Nanobody substitutions against a cyanobacterial amidase

The target is an N-acetylmuramoyl-L-alanine amidase from Cyanobacteriota, a type of enzyme that cleaves bacterial cell wall peptidoglycan. The sequence shown may be a single domain of the protein.

Target sequence: MATWIKETDSAIYLMEGGYYLERIFKKPRANGEKELNIRPMHEWFKRADAPGGMVVAVGVPGPEPQPKPGTGHEGGGSGGMPKPQVTFIPAHPSNYRARREGFKINTIVFHNTVAPVQSAINTFQSSTSQVSAHYIIDRSGEIIQMVQDDYCAFHAGNKDVNDRSIGVEHEATPAQKGFTPAQEKSSITLIRFLLDAYGIPKANLVTHRSVRATQCPSLIFGTDSEFQQWVMRNF

The binder is a nanobody (VHH) of 117 residues.

Starting sequence: QLQLVESGGGLVQAGGSLRLSCTASGSTVYMGWFRQGPGKEREFVASIDGRGGSTYYVDSVKGRFTISRDNAKNTLYLQMNSLKSEDTAVYYCAAESVDDGSFEYHWGKGTRVTVSS

Predicted structure:
Amino acid sequence: MATWIKETDSAIYLMEGGYYLERIFKKPRANGEKELNIRPMHEWFKRADAPGGMVVAVGVPGPEPQPKPGTGHEGGGSGGMPKPQVTFIPAHPSNYRARREGFKINTIVFHNTVAPVQSAINTFQSSTSQVSAHYIIDRSGEIIQMVQDDYCAFHAGNKDVNDRSIGVEHEATPAQKGFTPAQEKSSITLIRFLLDAYGIPKANLVTHRSVRATQCPSLIFGTDSEFQQWVMRNF
Amino acid sequence: QLQLVESGGGLVQAGGSLRLSCTASGSTVYMGWFRQGPGKEREFVASIDGRGGSTYYVDSVKGRFTISRDNAKNTLYLQMNSLKSEDTAVYYCAAESVDDGSFEYHWGKGTRVTVSS
């Protein structure tokens, strides 16, 4: 349970013990620092942007996400590429927004986890984490969808990128680097589907480190040159 | 930048116990333990969420190791019981910083655990 609000000139923190659970920046940071975005799906949540704290009203979960547009014609050019089979495990509603502020999906961001897939699922389902991704592809090639495509997942550490993109996580750990064959097949299949469904140019299939200072996805692609070679071969 | 400092490693006989600690310089969402045995890559051991309610363990340590955190002290713990020689490793604290808002793990310098037969 949260115990107090700490306010600074730049941010409001929901504090527990020696650490904070959530943070809301009062203004966007100049250096691309994370901005927590608690928008329209949050009509059933109060925002903790002043003393008084955030109240999460979990009495009515958001509607079960419908598979949307990946099977339809919203990109304008495709009628045929089927969405691959996914297992839907919803992220906690506080970890995404139910709309994209009017932005269209035009980017895919490639990620790796650092911990096993169940640790990532636990993170995205924790009410206090403020992170999520649309998809996780585990070592067996299982595709787990956690946020529906037209919702904004919090994956890139960059609000503008989050509003415009699909985040695809790939299970990897320091002991299990790179793709398995099944994982690579699922990644290619899912990404081809997403590129086609949303009319995303392949130049907008990018790594996490290309949009934020991070080592992700170094457990699968040590350099963006390696990533771009993979993109050229498969897309 | 988030800093993590581990302590509590040492030499222990098989069947014995150790408790590792990791103090973080700032707030974290998830924290976890990884270990690197001789000649091996760093492997996942256990993780815990920001509230301490959701834990996850690699199968080889389930029932023997317990991860916990003290949020007032900004400190992560790993209680290691029934230690085996294969638990010999440098143990690294890892954390996902809330300031990053991403899946980037920050690492400590490690603390050595040696389990003698």

The site on the target consists mostly of loops and helices. It offers nonpolar residues such as Val114, Pro116 and Phe124, polar ones such as Ser119 and Thr128, and charged ones such as Glu169 and Arg212.

Every structure here is computed, and every statement about binding is inferred from those models, with nothing measured. Numbering is sequential along each chain and follows no antibody scheme. Each step makes a substitution in the current lead, the best design so far.

Step 1. The binder's Glu104 rests against Thr214 of the target. What happens when E104L exchanges its acidic side chain for a nonpolar one?

Prediction: The variant ranks far lower than the starting design, which remains the current lead. It has no reliable modelled pose, so contacts for Leu104 cannot be assigned. Leucine may be a poor match for the polar surroundings of target Thr214 and Arg212.

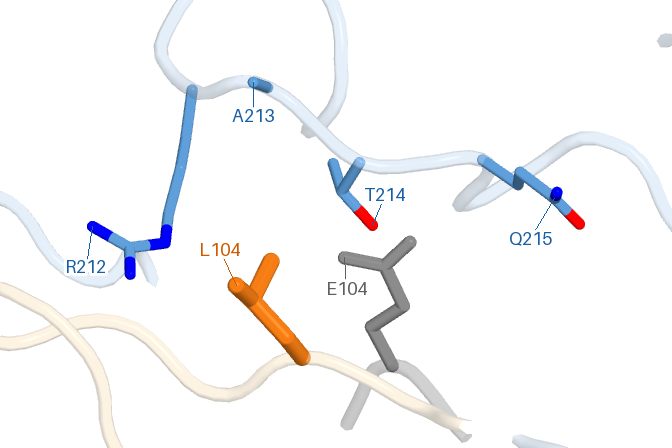
E104L overlaid on the earlier pose, with the old side chain gray, the new one orange, and target Arg212, Ala213, Thr214 and Gln215 blue. These views use one predicted model apiece and draw its polar contacts as dashes; only those that persist from model to model count as bonds in the text.

Step 2. Val98 of the binder has no consistent contact with the target. How does V98E, which adds a negative charge, compare?

Prediction: It is a much poorer predicted binder, and valine stays. The variant cannot be placed with confidence, and no lost valine contact explains the result. One possibility is that valine helps shape the long binding loop in which it sits.

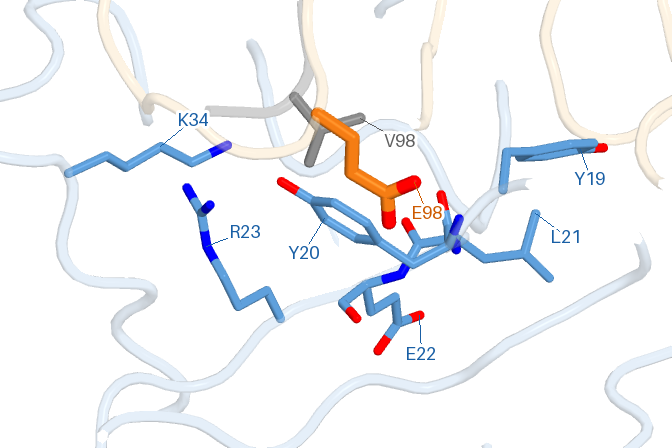
V98E on the earlier pose, with target Tyr19, Tyr20, Glu22, Arg23 and Lys34.

Step 3. The binder's Tyr105 lies against target Val114. What is the effect of Y105L, which trades the aromatic ring for a smaller, branched side chain?

Prediction: The variant is predicted to bind far more weakly and is set aside. Its position on the target is uncertain. Nonpolar character alone seems insufficient here, perhaps because a broad ring covers Val114 in a way that leucine cannot.

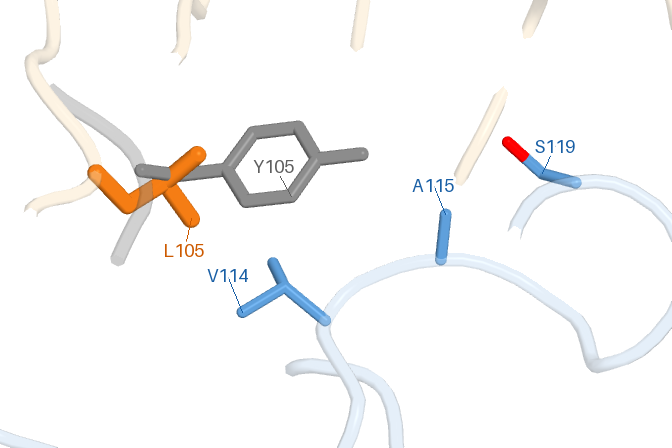
Y105L on the earlier pose, with target Val114, Ala115 and Ser119.

Step 4. Ser47 in the binder's framework forms a hydrogen bond with target Ser119. How does the long, positively charged side chain of S47R fare?

Prediction: This design comes out far behind in the prediction, so serine is retained. No dependable pose emerges. Arginine can donate hydrogen bonds too, but it probably needs more room than a close pairing of two serines allows.

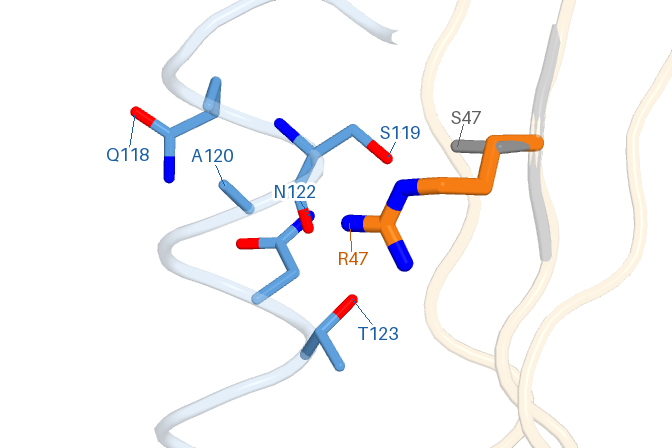
S47R on the earlier pose, with target Gln118, Ser119, Asn122 and Thr123.

Step 5. The binder's Tyr56 sits against target Pro116 and Gln118. What follows from Y56S, which keeps a hydroxyl group on a much shorter side chain?

Prediction: The variant ranks far below the current lead and is dropped. Its contacts are unresolved. Aromatic rings often stack well on proline, and serine is probably too small to supply that contact.

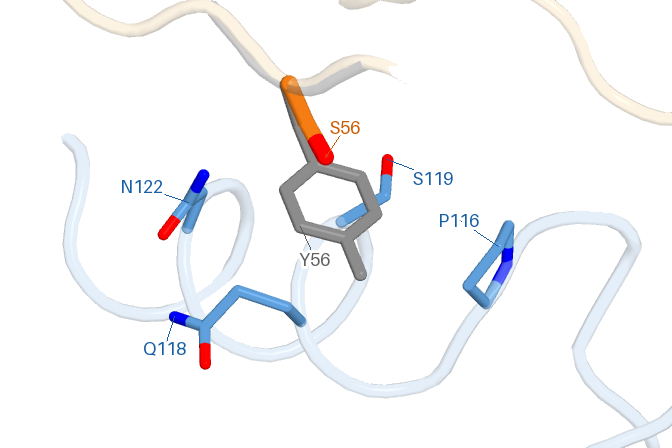
Y56S on the earlier pose, with target Pro116, Gln118, Ser119 and Asn122.

Step 6. Arg51 of the binder leans on Thr128 in a target loop. What does R51Y do by putting a neutral ring in its place?

Prediction: Much weaker binding is predicted, and the current lead is unchanged. The model gives Tyr51 no trustworthy placement. A rigid ring may be harder to accommodate beside this loop than a flexible arginine.

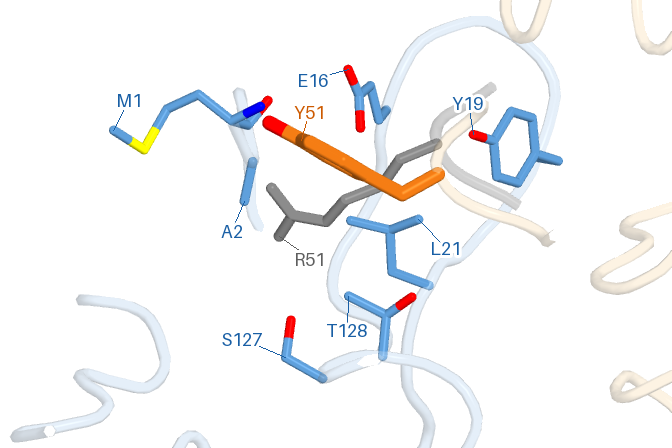
R51Y on the earlier pose, with target Glu16, Tyr19, Ser127 and Thr128.

Step 7. The binder's Ser27 makes no lasting contact with the target. How does the larger, nonpolar side chain of S27I affect the ranking?

Prediction: The variant ranks lower, and serine stays. Its pose is uncertain, and the contacts do not explain the decline. As with binder Val98, a residue can matter without steadily touching the target.

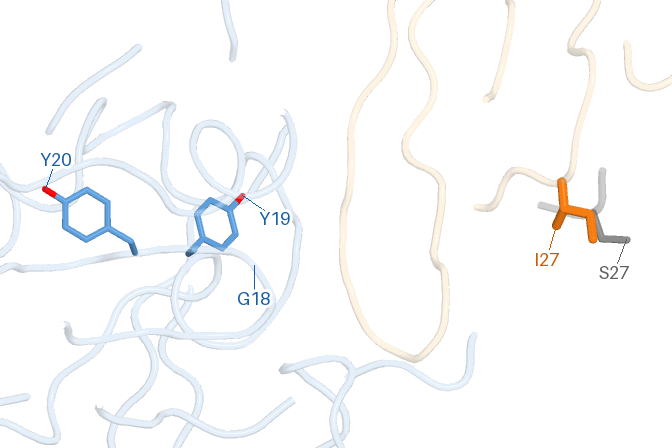
S27I with target Gly18, Tyr19 and Tyr20.

Step 8. Y56K puts a flexible, positively charged chain where the binder's tyrosine meets target Pro116 and Gln118. How does lysine compare?

Prediction: It makes a far poorer predicted binder, with no reliable pose, and is not kept. Lysine has more reach than serine, so length alone appears not to replace the flat face of tyrosine.

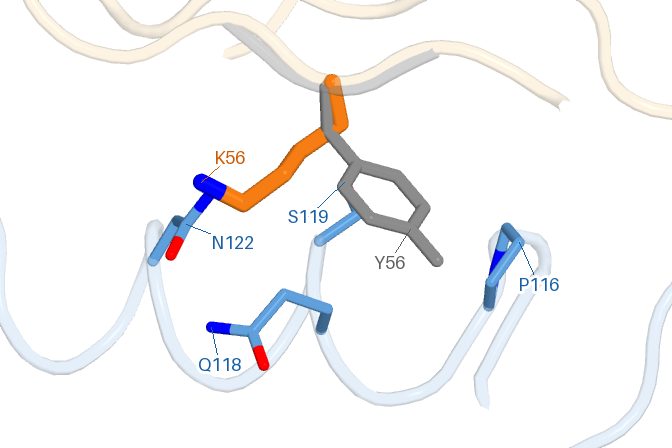
Y56K on the earlier pose, with target Pro116, Gln118, Ser119 and Asn122.

Step 9. E104H replaces the binder glutamate that touches target Thr214 with a polar, mostly neutral ring. Where does this design rank?

Prediction: It ranks far lower, leaving Glu104 in place. The contacts of histidine cannot be read with confidence. Both leucine and histidine remove the negative charge, which suggests that it matters near target Arg212, although Glu104 has no modelled salt bridge to that residue.

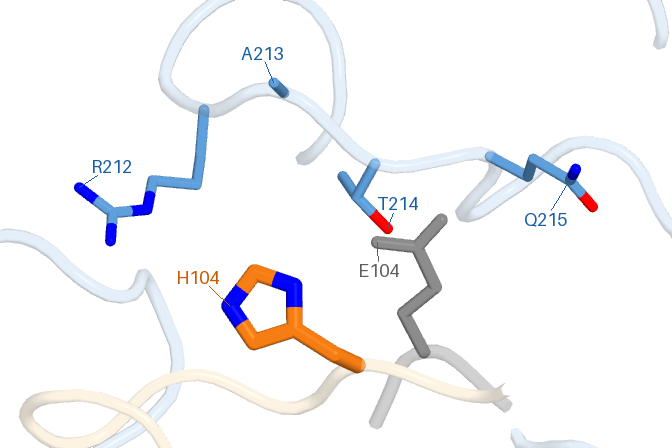
E104H with target Arg212, Ala213, Thr214 and Gln215.

Step 10. Gly101, in the binder's long loop, only grazes target Val131, Phe154, His155, Gly157 and Arg212. What happens when G101N gives it a small amide side chain?

Prediction: The two designs rank about level, and the current lead keeps glycine. In a shifted pose, Asn101 hydrogen bonds to the backbone of target Gln130, rests on Phe154, and forms backbone-to-backbone hydrogen bonds with His155 and Gly157. Binder Arg51 gains a hydrogen bond to target Ser127, and binder Ser102 to target His208 and Arg212, while binder Glu104 leaves target Thr214. That loss, and the cost of stripping water from polar groups, may cancel the gains.

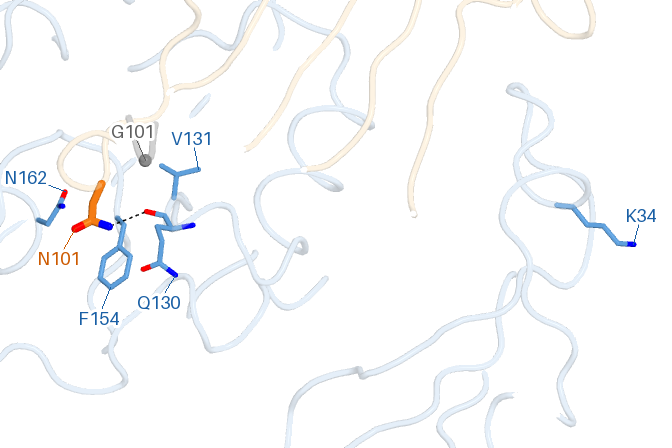
G101N with target Gln130, Val131, Phe154 and Asn162.

Step 11. The binder's Asp49 makes only glancing contact with target Ser126. What comes of D49E, which extends the same charge by one carbon?

Prediction: Predicted binding is essentially unchanged, so aspartate remains. The pose moves, with Glu49 lying against target Asn122 and Ser126 and hydrogen bonding to the latter. Binder Ser54 also settles against Asn122. The price of ordering a more flexible side chain may offset these contacts.

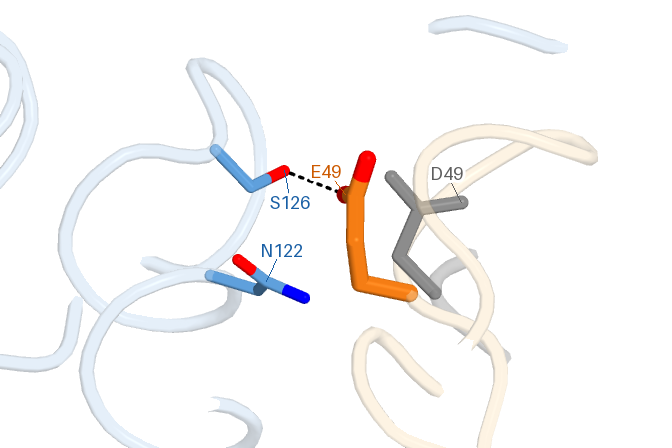
D49E with target Asn122 and Ser126.

Step 12. Y56R offers target Pro116 and Gln118 a flat, charged guanidinium group in place of the binder ring that they touch. What is the result?

Prediction: Arginine comes out far behind in the prediction, without a dependable pose, and is discarded. Serine, lysine and arginine all falling short suggests that this patch prefers an uncharged aromatic ring.

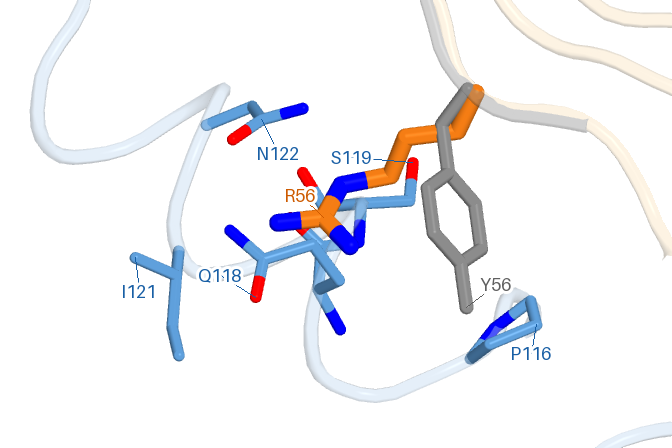
Y56R on the earlier pose, with target Pro116, Gln118, Ile121 and Asn122.

Step 13. R51A shortens the binder arginine that contacts target Thr128 to a methyl group. How does the design respond?

Prediction: It is predicted to bind far more tightly and becomes the current lead. Ala51 only brushes target Ser126 and Thr128, but the pose shifts and contacts form elsewhere. Binder Ser54 lies against target Asn122, binder Gly101 makes a backbone-to-backbone hydrogen bond with target His155, and binder Ser102 meets target Arg212. Removing bulk probably lets the nanobody seat better, which also fits the result for tyrosine.

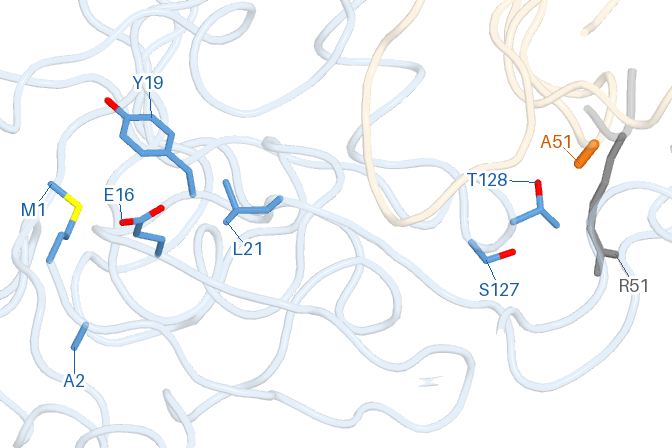
R51A with target Glu16, Tyr19, Ser127 and Thr128.

Step 14. In the current lead, which now carries R51A, binder Phe103 nestles against target Thr123 and Phe124. What does F103R do by bringing a positive charge here?

Prediction: The variant ranks higher, making R51A/F103R the current lead. Arg103 keeps contact with target Phe124, reaches Val131 and forms a salt bridge with Glu169. Binder Asp99 also comes to rest against target Arg212. Arginine probably suits this spot because its carbon chain can line nonpolar residues while its tip pairs with the acid.

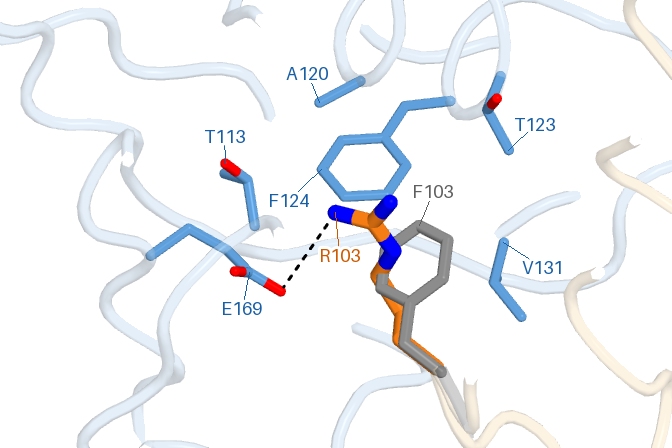
F103R with target Thr123, Phe124, Val131 and Glu169.

Step 15. The backbone of binder Gly101 now hydrogen bonds to that of target His155. What is the effect of adding a nonpolar side chain with G101L?

Prediction: The result is a far poorer predicted binder, and glycine is kept. The pose shifts, Leu101 touches target Gln130, and the bond to His155 disappears. Binder Asp99 loses both its packing and its salt bridge with target Arg212. Asparagine was tolerated in the starting design, so the likely problem is a bulky side chain that displaces the loop and offers no hydrogen bonds in return.

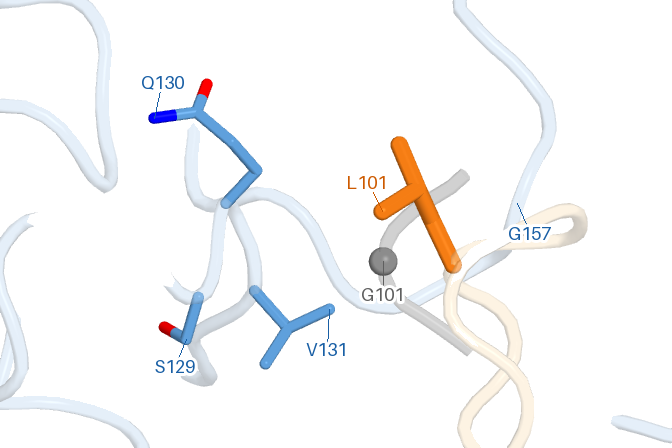
G101L, with the earlier binder overlaid on the new pose, beside target Ser129, Gln130, Val131 and Gly157.

Step 16. The binder's Ala51 lightly touches target Ser126 and Thr128. How does A51Y fare with Arg103 present in the binder?

Prediction: It is predicted to bind more weakly, so alanine stays. Tyr51 presses on target Thr128, but binder Asp49 loses its hydrogen bond to target Ser126, and binder Asp99 no longer packs against target Arg212. A large residue here again seems to gain a local contact at the expense of the wider fit.

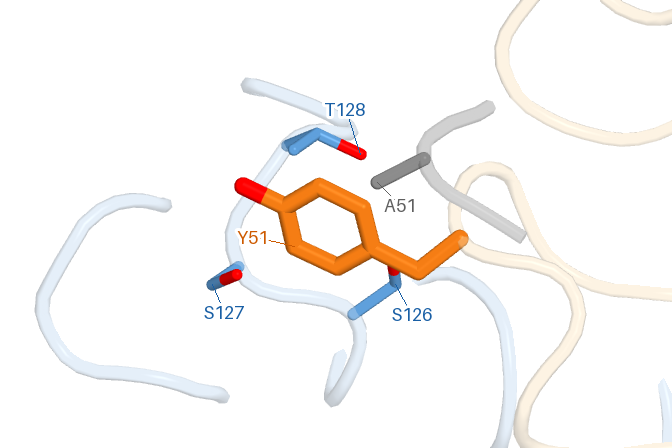
A51Y with target Ser126, Ser127 and Thr128.

The best design overall is R51A/F103R, which ranks far higher than the start and has a confidently predicted interface.

Final sequence: QLQLVESGGGLVQAGGSLRLSCTASGSTVYMGWFRQGPGKEREFVASIDGAGGSTYYVDSVKGRFTISRDNAKNTLYLQMNSLKSEDTAVYYCAAESVDDGSREYHWGKGTRVTVSS

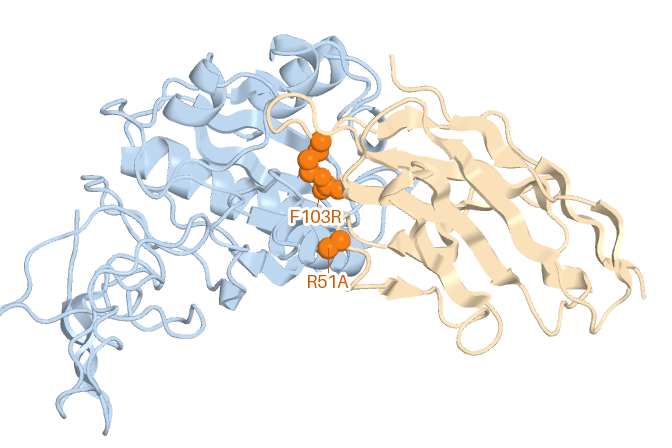
The whole final complex, with the target pale blue, the binder pale orange, and the side chains changed by R51A/F103R as orange spheres.

The predictions favor a binder that covers the target's nonpolar loop residues with aromatic rings. Binder Phe34, Tyr105 and Trp107 gather around target Val114, binder Tyr30 and Phe44 meet target Ala115, and binder Phe44 and Tyr56 cover target Pro116. Of these, only Tyr56 and Tyr105 are tested by substitution, and both appear to need their rings.

Elsewhere on the binder, the predictions favor a small residue at position 51, serine at 47 to pair with target Ser119, and arginine at 103 to reach target Glu169. In the long loop, they favor glutamate at 104 and a residue at 101 that allows backbone pairing with target His155, as glycine and asparagine can. The final model also pairs binder Asp99 with target Arg212.

The predictions disfavor bulk at binder positions 47 and 51, leucine at 101, and loss of the acid at 104. They also go against V98E and S27I, although neither original residue steadily touches the target. Extra contacts alone, as with G101N and D49E, need not improve predicted binding, so a side chain is best judged by how the whole interface fits around it.